The target is Odorant-binding protein 5 from Osmia: MAVAINAEPDDVYLDLMKDQLIHCAKKNGLTEKTPKEIFYNELERGEEKASCLVECTMKLRSFIKDSKINLDNVQEFLKIVHADEPDLLKQKQKTAVDCFDKVKDIDGCKMAFSYVKCFMEN

The starting binder is a nanobody (VHH), numbered sequentially rather than by an antibody scheme: EVQLAESGGGLVEPGGSLRLSCAASGRTSGIYAMGWGRQAPGKQRELVATISLRGRTKYVDSVKGRFTISRDNAKNTVYLQMNSLKPEDTAVYYCNAKLVPPDFTKVDSWGQGTQVTVSS

Predicted structure:
């Protein structure tokens, strides 16, 4: 089986959430920068100084409900995006569950940040 | 909303080649795959080639080896190179974009189509 890959793996999800990132960036006073710059600058700030950018973005994508990660919606998103990549889908679905377990005692903006950081790094 | 503009159709002899282009504009965020479908007279539209954001391609068997889909991510443009064309390839060819909206209602967006006619 031959696989042609033209885009950076981590950039796929940022491209898909671009409108939500831009909207939430404006709400957090983060203007004049690209969505990619905004996101990676947030990651550099670390968990303790995380803004609500990631939580806002995830809420707009329905990945957070009742202050918790909506794992069912995360899994449905992965099934849609990776429908033609079954091995990658299985890998990403496992990561989504593992990262959910890691944020069990964190709330709000830190929870969203830590979940996304875990998912992107694994 | 996303707008899809096809070009490159026309009349060609059997064995000939055509290159179709499709540019996506408007709200293009959320597009995770693009492709080409075709609809021959009296038949249902069929998806013949797709390409993902990661560049993974898929083809129906009837065009495999003859058609090549490619993508220019910088221009939000997808191409279909059609070689060794047969009369059976005669159809209106439609650009397709697959989107994942926040409410997870699956959305396929289709262009207006471009006619390809393979005839002596």
């Amino acid at each position: 089986m031959a696989v042609a890959i033209n885009a950076e793996p981590d950039d796929v999800y940022l491209d898909l959430m671009k409108d939500q990132l831009i909207h939430c960036a404006k709400k957090n006073g983060l203007t004049e920068k690209t969505p990619k710059e905004i996101f990676y600058n947030e990651l550099e700030r670390g968990e303790e100084k995380a803004s609500c950018l990631v939580e806002c973005t995830m809420k707009l994508r329905s990945f957070i409900k009742d202050s918790k990660i909506n794992l069912d919606n995360v899994q449905e998103f992965l099934k849609i995006v990776h429908a033609d990549e079954p091995d990658l889908l299985k890998q990403k679905q496992k990561t989504a569950v593992d990262c959910f377990d890691k944020v069990k005692d964190i709330d709000g903006c830190k929870m969203a940040f830590s979940y996304v950081k875990c998912f992107m790094e694994n | 909303e996303v707008q899809l503009a096809e070009s490159g159709g026309g009349l060609v002899e059997p064995g000939g080649s055509l290159r179709l282009s499709c540019a996506a504009s408007g709200r293009t965020s959320g597009i995770y795959a693009m492709g080409w479908g075709r609809q021959a007279p009296g038949k249902q539209r069929e998806l013949v080639a797709t390409i993902s954001l990661r560049g993974r391609t898929k083809y129906v068997d009837s065009v495999k080896g003859r058609f090549t889909i490619s993508r220019d991510n910088a221009k939000n443009t997808v191409y279909l190179q059609m070689n060794s064309l047969k009369p059976e390839d005669t159809a209106v060819y439609y650009c397709n974009a697959k989107l994942v909206p926040p409410d997870f209602t699956k959305v396929d967006s289709w262009g207006q189509g471009t006619q390809v006619t393979v005839s002596s």

The site is mostly helical. Its hydrophobic residues include Val12, Leu16, Phe77, Ile80 and Val81, and its charged ones Lys18, Asp19, Arg61, Asp84 and Glu85. All structures and binding effects here are computed predictions, with no experimental measurement behind them. Each round alters the template, the best binder so far, and is judged against it.

The first round makes the CDR1 replacement Tyr32→Glu, which is inferior by the score. Tyr32 lies against the target's Ile80 and Val81, whereas the glutamate variant cannot be placed with confidence. A carboxylate is probably a poor substitute for an aromatic ring on this nonpolar surface.

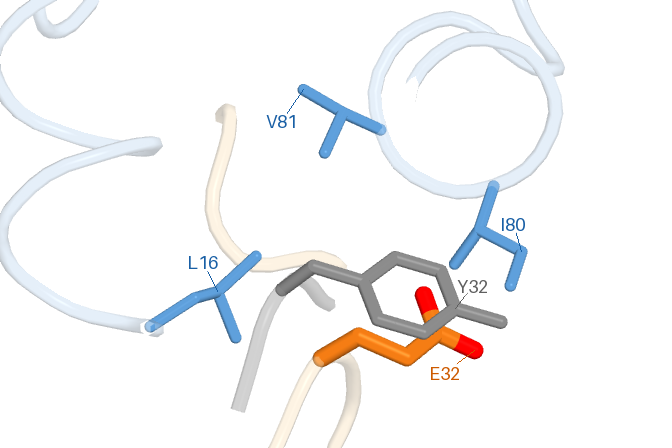
Tyr32→Glu near Leu16, Ile80 and Val81, with the old side chain gray, the new one orange and target residues blue. The close-ups each come from a single predicted structure, whose polar contacts are dashed; some don't hold up in repeat predictions, and the text doesn't count them.

Pro101→Leu, in CDR3, is expected to help and enters the template. The proline only grazes the target's Arg61; the leucine hydrogen-bonds to it through the backbone, while the binder's Pro102 stops resting on it. Since the new contact does not involve the side chain, the benefit may come from freeing the loop of a proline's constraint.

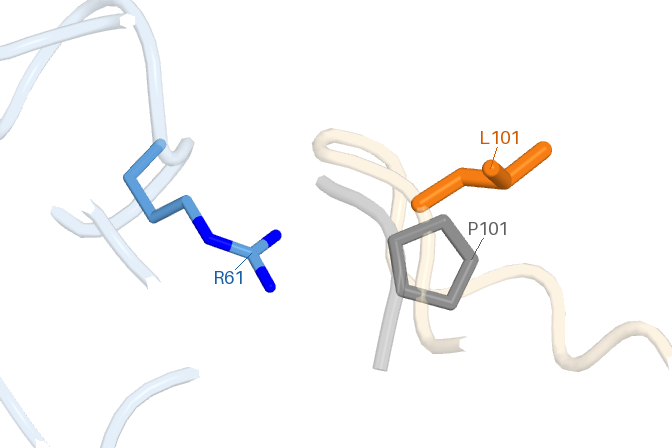
Pro101→Leu beside the target's Arg61.

In CDR2, Arg54→Tyr is expected to hurt. The arginine forms a salt bridge with the target's Glu85, hydrogen-bonds to the Ala7 backbone and touches Pro9, Val12 and Val81. Tyrosine keeps Pro9 and Val12 and reaches His82 and Leu88, but makes neither polar link. Contacts also shift in both other loops, so the rigid ring may disturb how the whole binder sits.

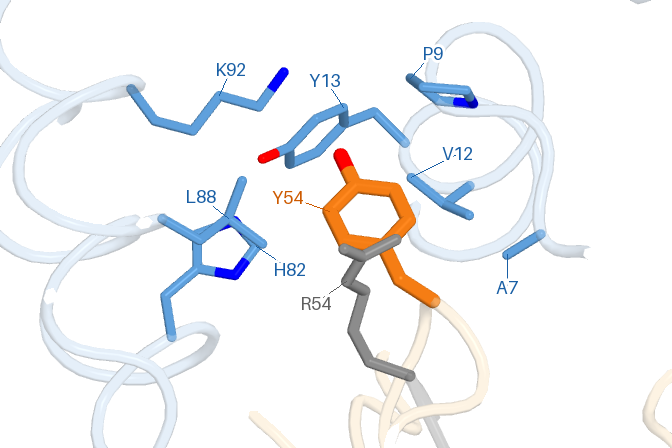
Arg54→Tyr among target residues including Ala7, Pro9, Val12, His82 and Leu88.

Phe104→Val is superior by the score, and this CDR3 replacement is carried forward. Phenylalanine spans the target's Ser62, Phe63, Asn73, Glu76 and Phe77; valine retains just the last three. Meanwhile the binder's Val100 gains contact with Phe77, and its Gly30 forms a backbone hydrogen bond with Leu16, although the bond from Leu101 and a salt bridge from Lys106 to the target's Glu76 disappear. The smaller side chain may let the loops settle more comfortably.

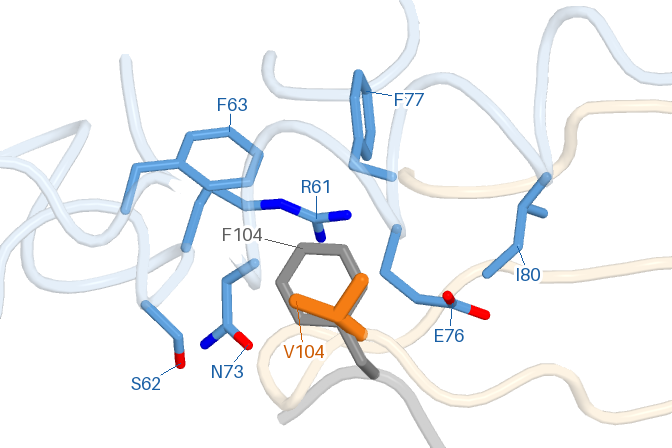
Phe104→Val with the target's Ser62, Phe63, Asn73, Glu76 and Phe77.

With Arg54→Ile the score is essentially unchanged, and the template stays. Isoleucine still touches the target's Val12 and Glu85, but gives up the salt bridge, the Ala7 hydrogen bond and contact with Leu88. Losing the charge therefore seems insufficient to explain the tyrosine result.

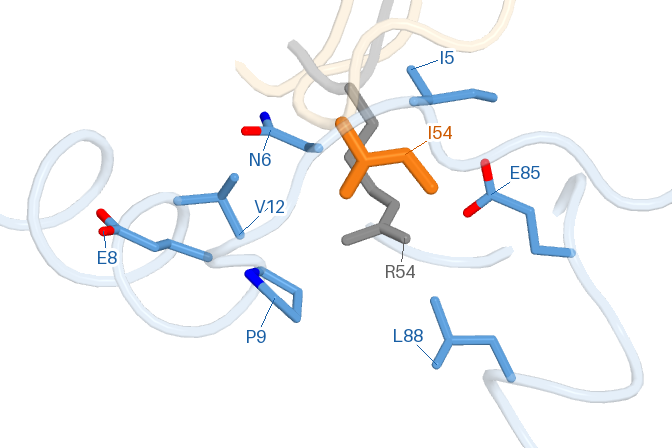
Arg54→Ile near the target's Pro9, Val12, Glu85 and Leu88.

Ser29→Asn, in CDR1, is expected neither to help nor to hurt. Serine hydrogen-bonds to the target's Asp19. Asparagine stays against Asp19 but bonds to Gln20 and the Leu16 backbone instead, while the binder's Gly30 loses its own bond to Leu16. This looks like an even exchange of polar contacts.

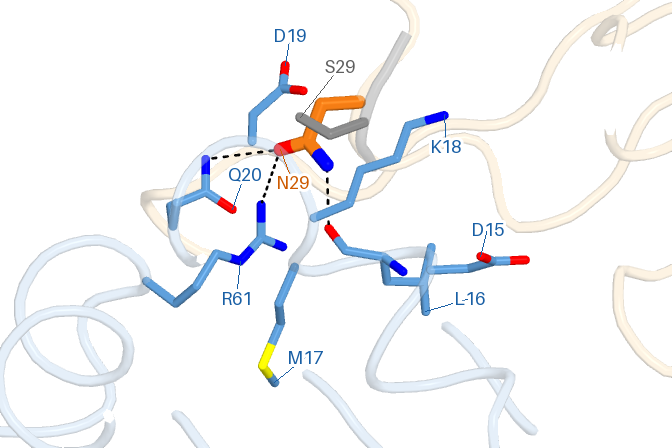
Ser29→Asn with the target's Leu16, Asp19 and Gln20.

The paired replacements Ser52→Asn/Lys106→Pro are expected to help, and both join the template. In CDR2, Ser52 has no lasting contact, whereas the longer asparagine hydrogen-bonds to the target's Glu85. In CDR3, proline lies against the target's Ile80 just as lysine does. Elsewhere the binder's Thr28 gains a hydrogen bond to Lys18, and its Arg56 loses a salt bridge to Glu85. The new bonds or a stiffer CDR3 could be responsible, but this round cannot divide the credit.

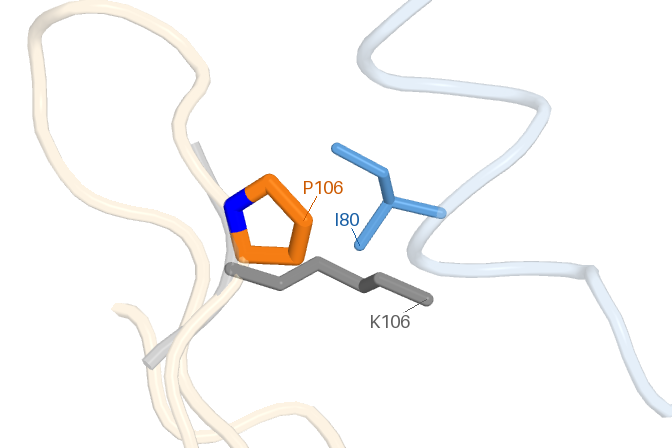
Lys106→Pro beside the target's Ile80.

Ser29→Glu comes out level with the template and is not adopted. Glutamate trades serine's hydrogen bond to the target's Asp19 for one to Gln20, touches Lys18 and forms a salt bridge with Arg61. It also brings a negative charge close to Asp19, which may cancel those gains. New salt bridges from the binder's Arg54 to Asp10 and Arg56 to Glu85 bring no net advantage either.

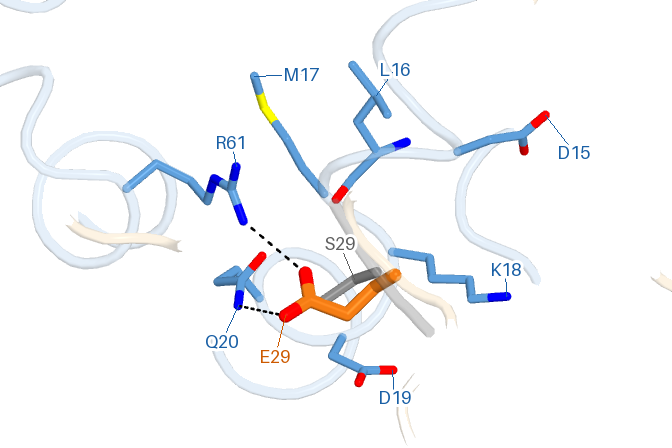
Ser29→Glu among the target's Lys18, Asp19, Gln20 and Arg61.

Val100→Tyr, in CDR3, is far inferior by the score. Valine nestles against the target's Phe77 and Ile80 while its backbone hydrogen-bonds to Arg61. With tyrosine, no reliable binding arrangement emerges. The likely inference is that this spot fits a compact hydrophobic group and has no room for a ring.

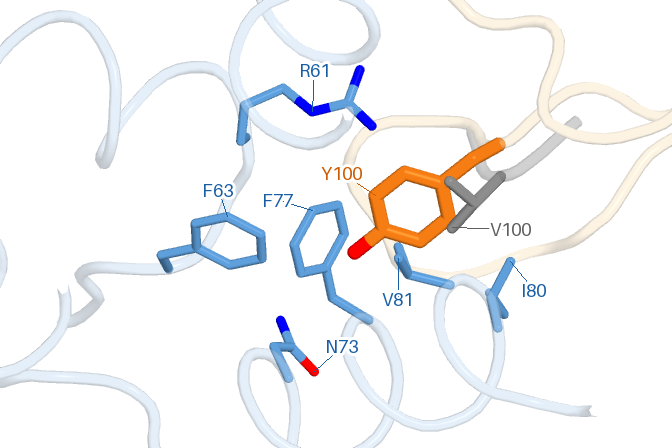
Val100→Tyr near the target's Arg61, Phe77, Ile80 and Val81.

Ser29→Leu is expected to hurt badly. Leucine cannot reproduce serine's side-chain hydrogen bond to the target's Asp19, and the modelled complex becomes uncertain. Since asparagine and glutamate are both tolerated, size is an unlikely cause. More plausibly, leucine covers charged and polar groups without offering them a partner.

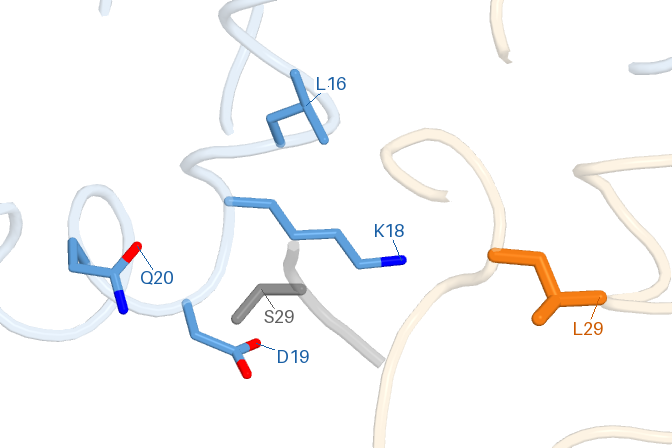
Ser29→Leu, laid onto the earlier design's pose, near the target's Leu16, Lys18, Asp19 and Gln20.

Combining Ser29→Asn/Arg54→Gly makes no appreciable difference to the score, so neither is kept. Asparagine again bonds to the target's Gln20 and Leu16 backbone, and the hydrogen bonds from the binder's Thr28 and Gly30 are lost. Glycine gives up the Glu85 salt bridge and the Leu88 contact, merely brushing Val12. As Asn29 was neutral alone, the side chain at 54 appears largely dispensable.

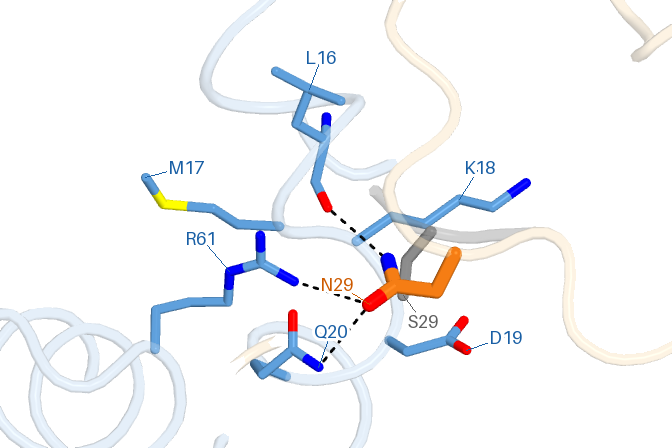
Ser29→Asn near the target's Leu16, Asp19, Gln20 and Arg61.

The CDR3 replacement Pro102→Asp is predicted to be neutral and leaves the template as it is. Aspartate preserves proline's backbone hydrogen bond to the target's Ser62, and adds a hydrogen bond to Gln20 and a salt bridge with Arg61. The contacts do not explain why this yields nothing, though lost rigidity or the cost of stripping water from a charge could offset them.

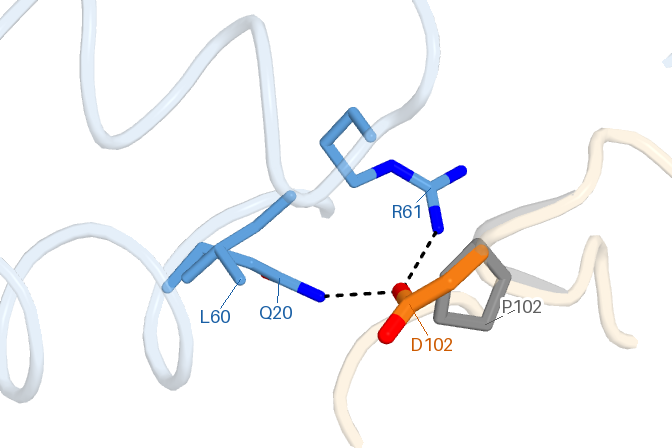
Pro102→Asp with the target's Gln20, Leu60 and Arg61.

Pro106→Lys/Val107→Thr scores about the same as the template and is set aside. The restored lysine touches the target's Ile80 as proline does, and neither residue at 107 makes a steady contact. This hints that Asn52 mattered more than Pro106 in the earlier pair, although the accompanying threonine prevents a clean test.

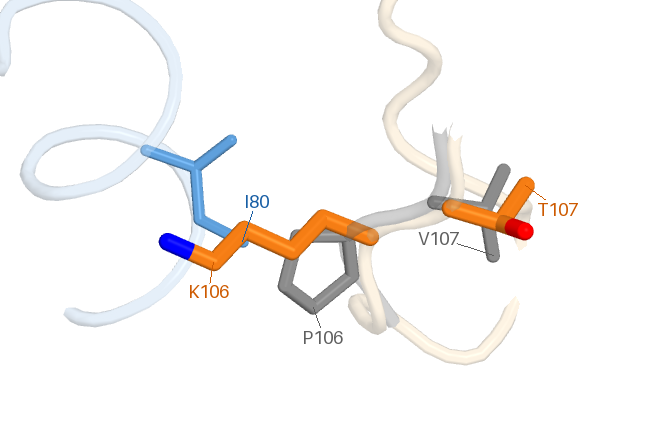
Pro106→Lys/Val107→Thr beside the target's Ile80.

In CDR2, Leu53→Val/Arg56→Lys is expected to have little effect and is not retained. The shorter valine keeps the target's Val12 but no longer reaches Leu16, while lysine rests on Glu85 as arginine does. Both preserve the chemical character of their position, which may be why the pair is tolerated.

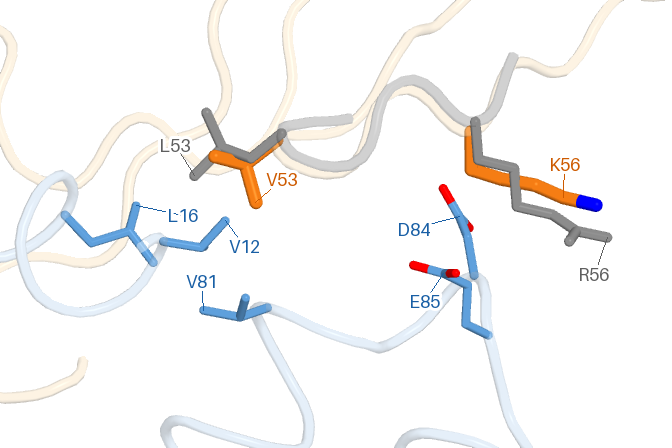
Leu53→Val/Arg56→Lys near the target's Val12, Leu16, Asp84 and Glu85.

Val100→Pro proves much inferior by the score. Valine's contacts with the target's Phe77, Ile80 and Arg61 give way to a complex that cannot be modelled confidently. Proline is compact and nonpolar, but it restricts the backbone and lacks an amide hydrogen, so it may disrupt the bond to Arg61. Together with the tyrosine result, this suggests that both side-chain fit and backbone geometry matter here.

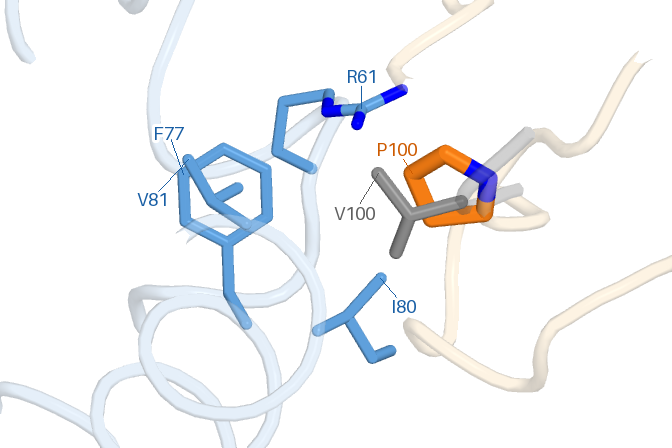
Val100→Pro with the target's Arg61, Phe77, Ile80 and Val81.

The best design carries Ser52→Asn/Pro101→Leu/Phe104→Val/Lys106→Pro. It is far superior to the start by the score, and its interface is predicted with confidence.

Its sequence is: EVQLAESGGGLVEPGGSLRLSCAASGRTSGIYAMGWGRQAPGKQRELVATINLRGRTKYVDSVKGRFTISRDNAKNTVYLQMNSLKPEDTAVYYCNAKLVLPDVTPVDSWGQGTQVTVSS

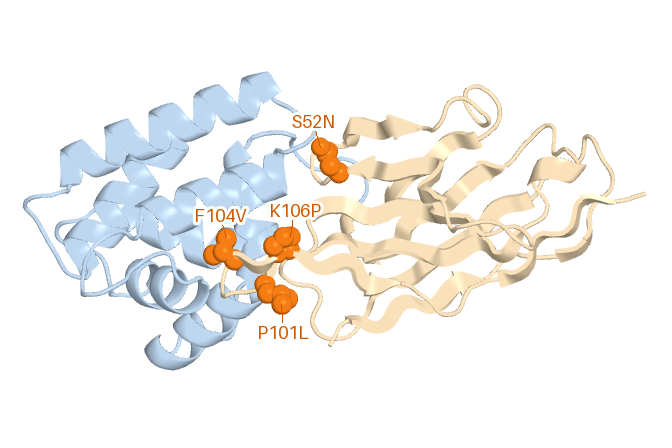
The whole final complex, with the target pale blue, the binder pale orange and side chains that differ from the start as orange spheres.

For this target, the predictions favor well-fitted cover of the hydrophobic surface at Phe77, Ile80 and Val81. On the binder, that means valine at 100, with its backbone bonded to the target's Arg61, tyrosine at 32, and valine over phenylalanine at 104. Leucine is preferred to proline at 101, possibly for the sake of loop shape.

Around that core, the predictions favor a polar side chain at binder position 29, facing the target's Asp19 and Gln20, and probably asparagine at 52, facing Glu85. The binder's Leu53 on Val12 and Leu16 tolerates shortening, while the Lys58 salt bridge to Asp84 is present at both start and finish but untested. Positions 54, 56, 102, 106 and 107 allow some variation, and extra salt bridges alone bring no predicted gain. The replacements to avoid are tyrosine or proline at 100 and leucine at 29 above all, followed by glutamate at 32 and tyrosine at 54.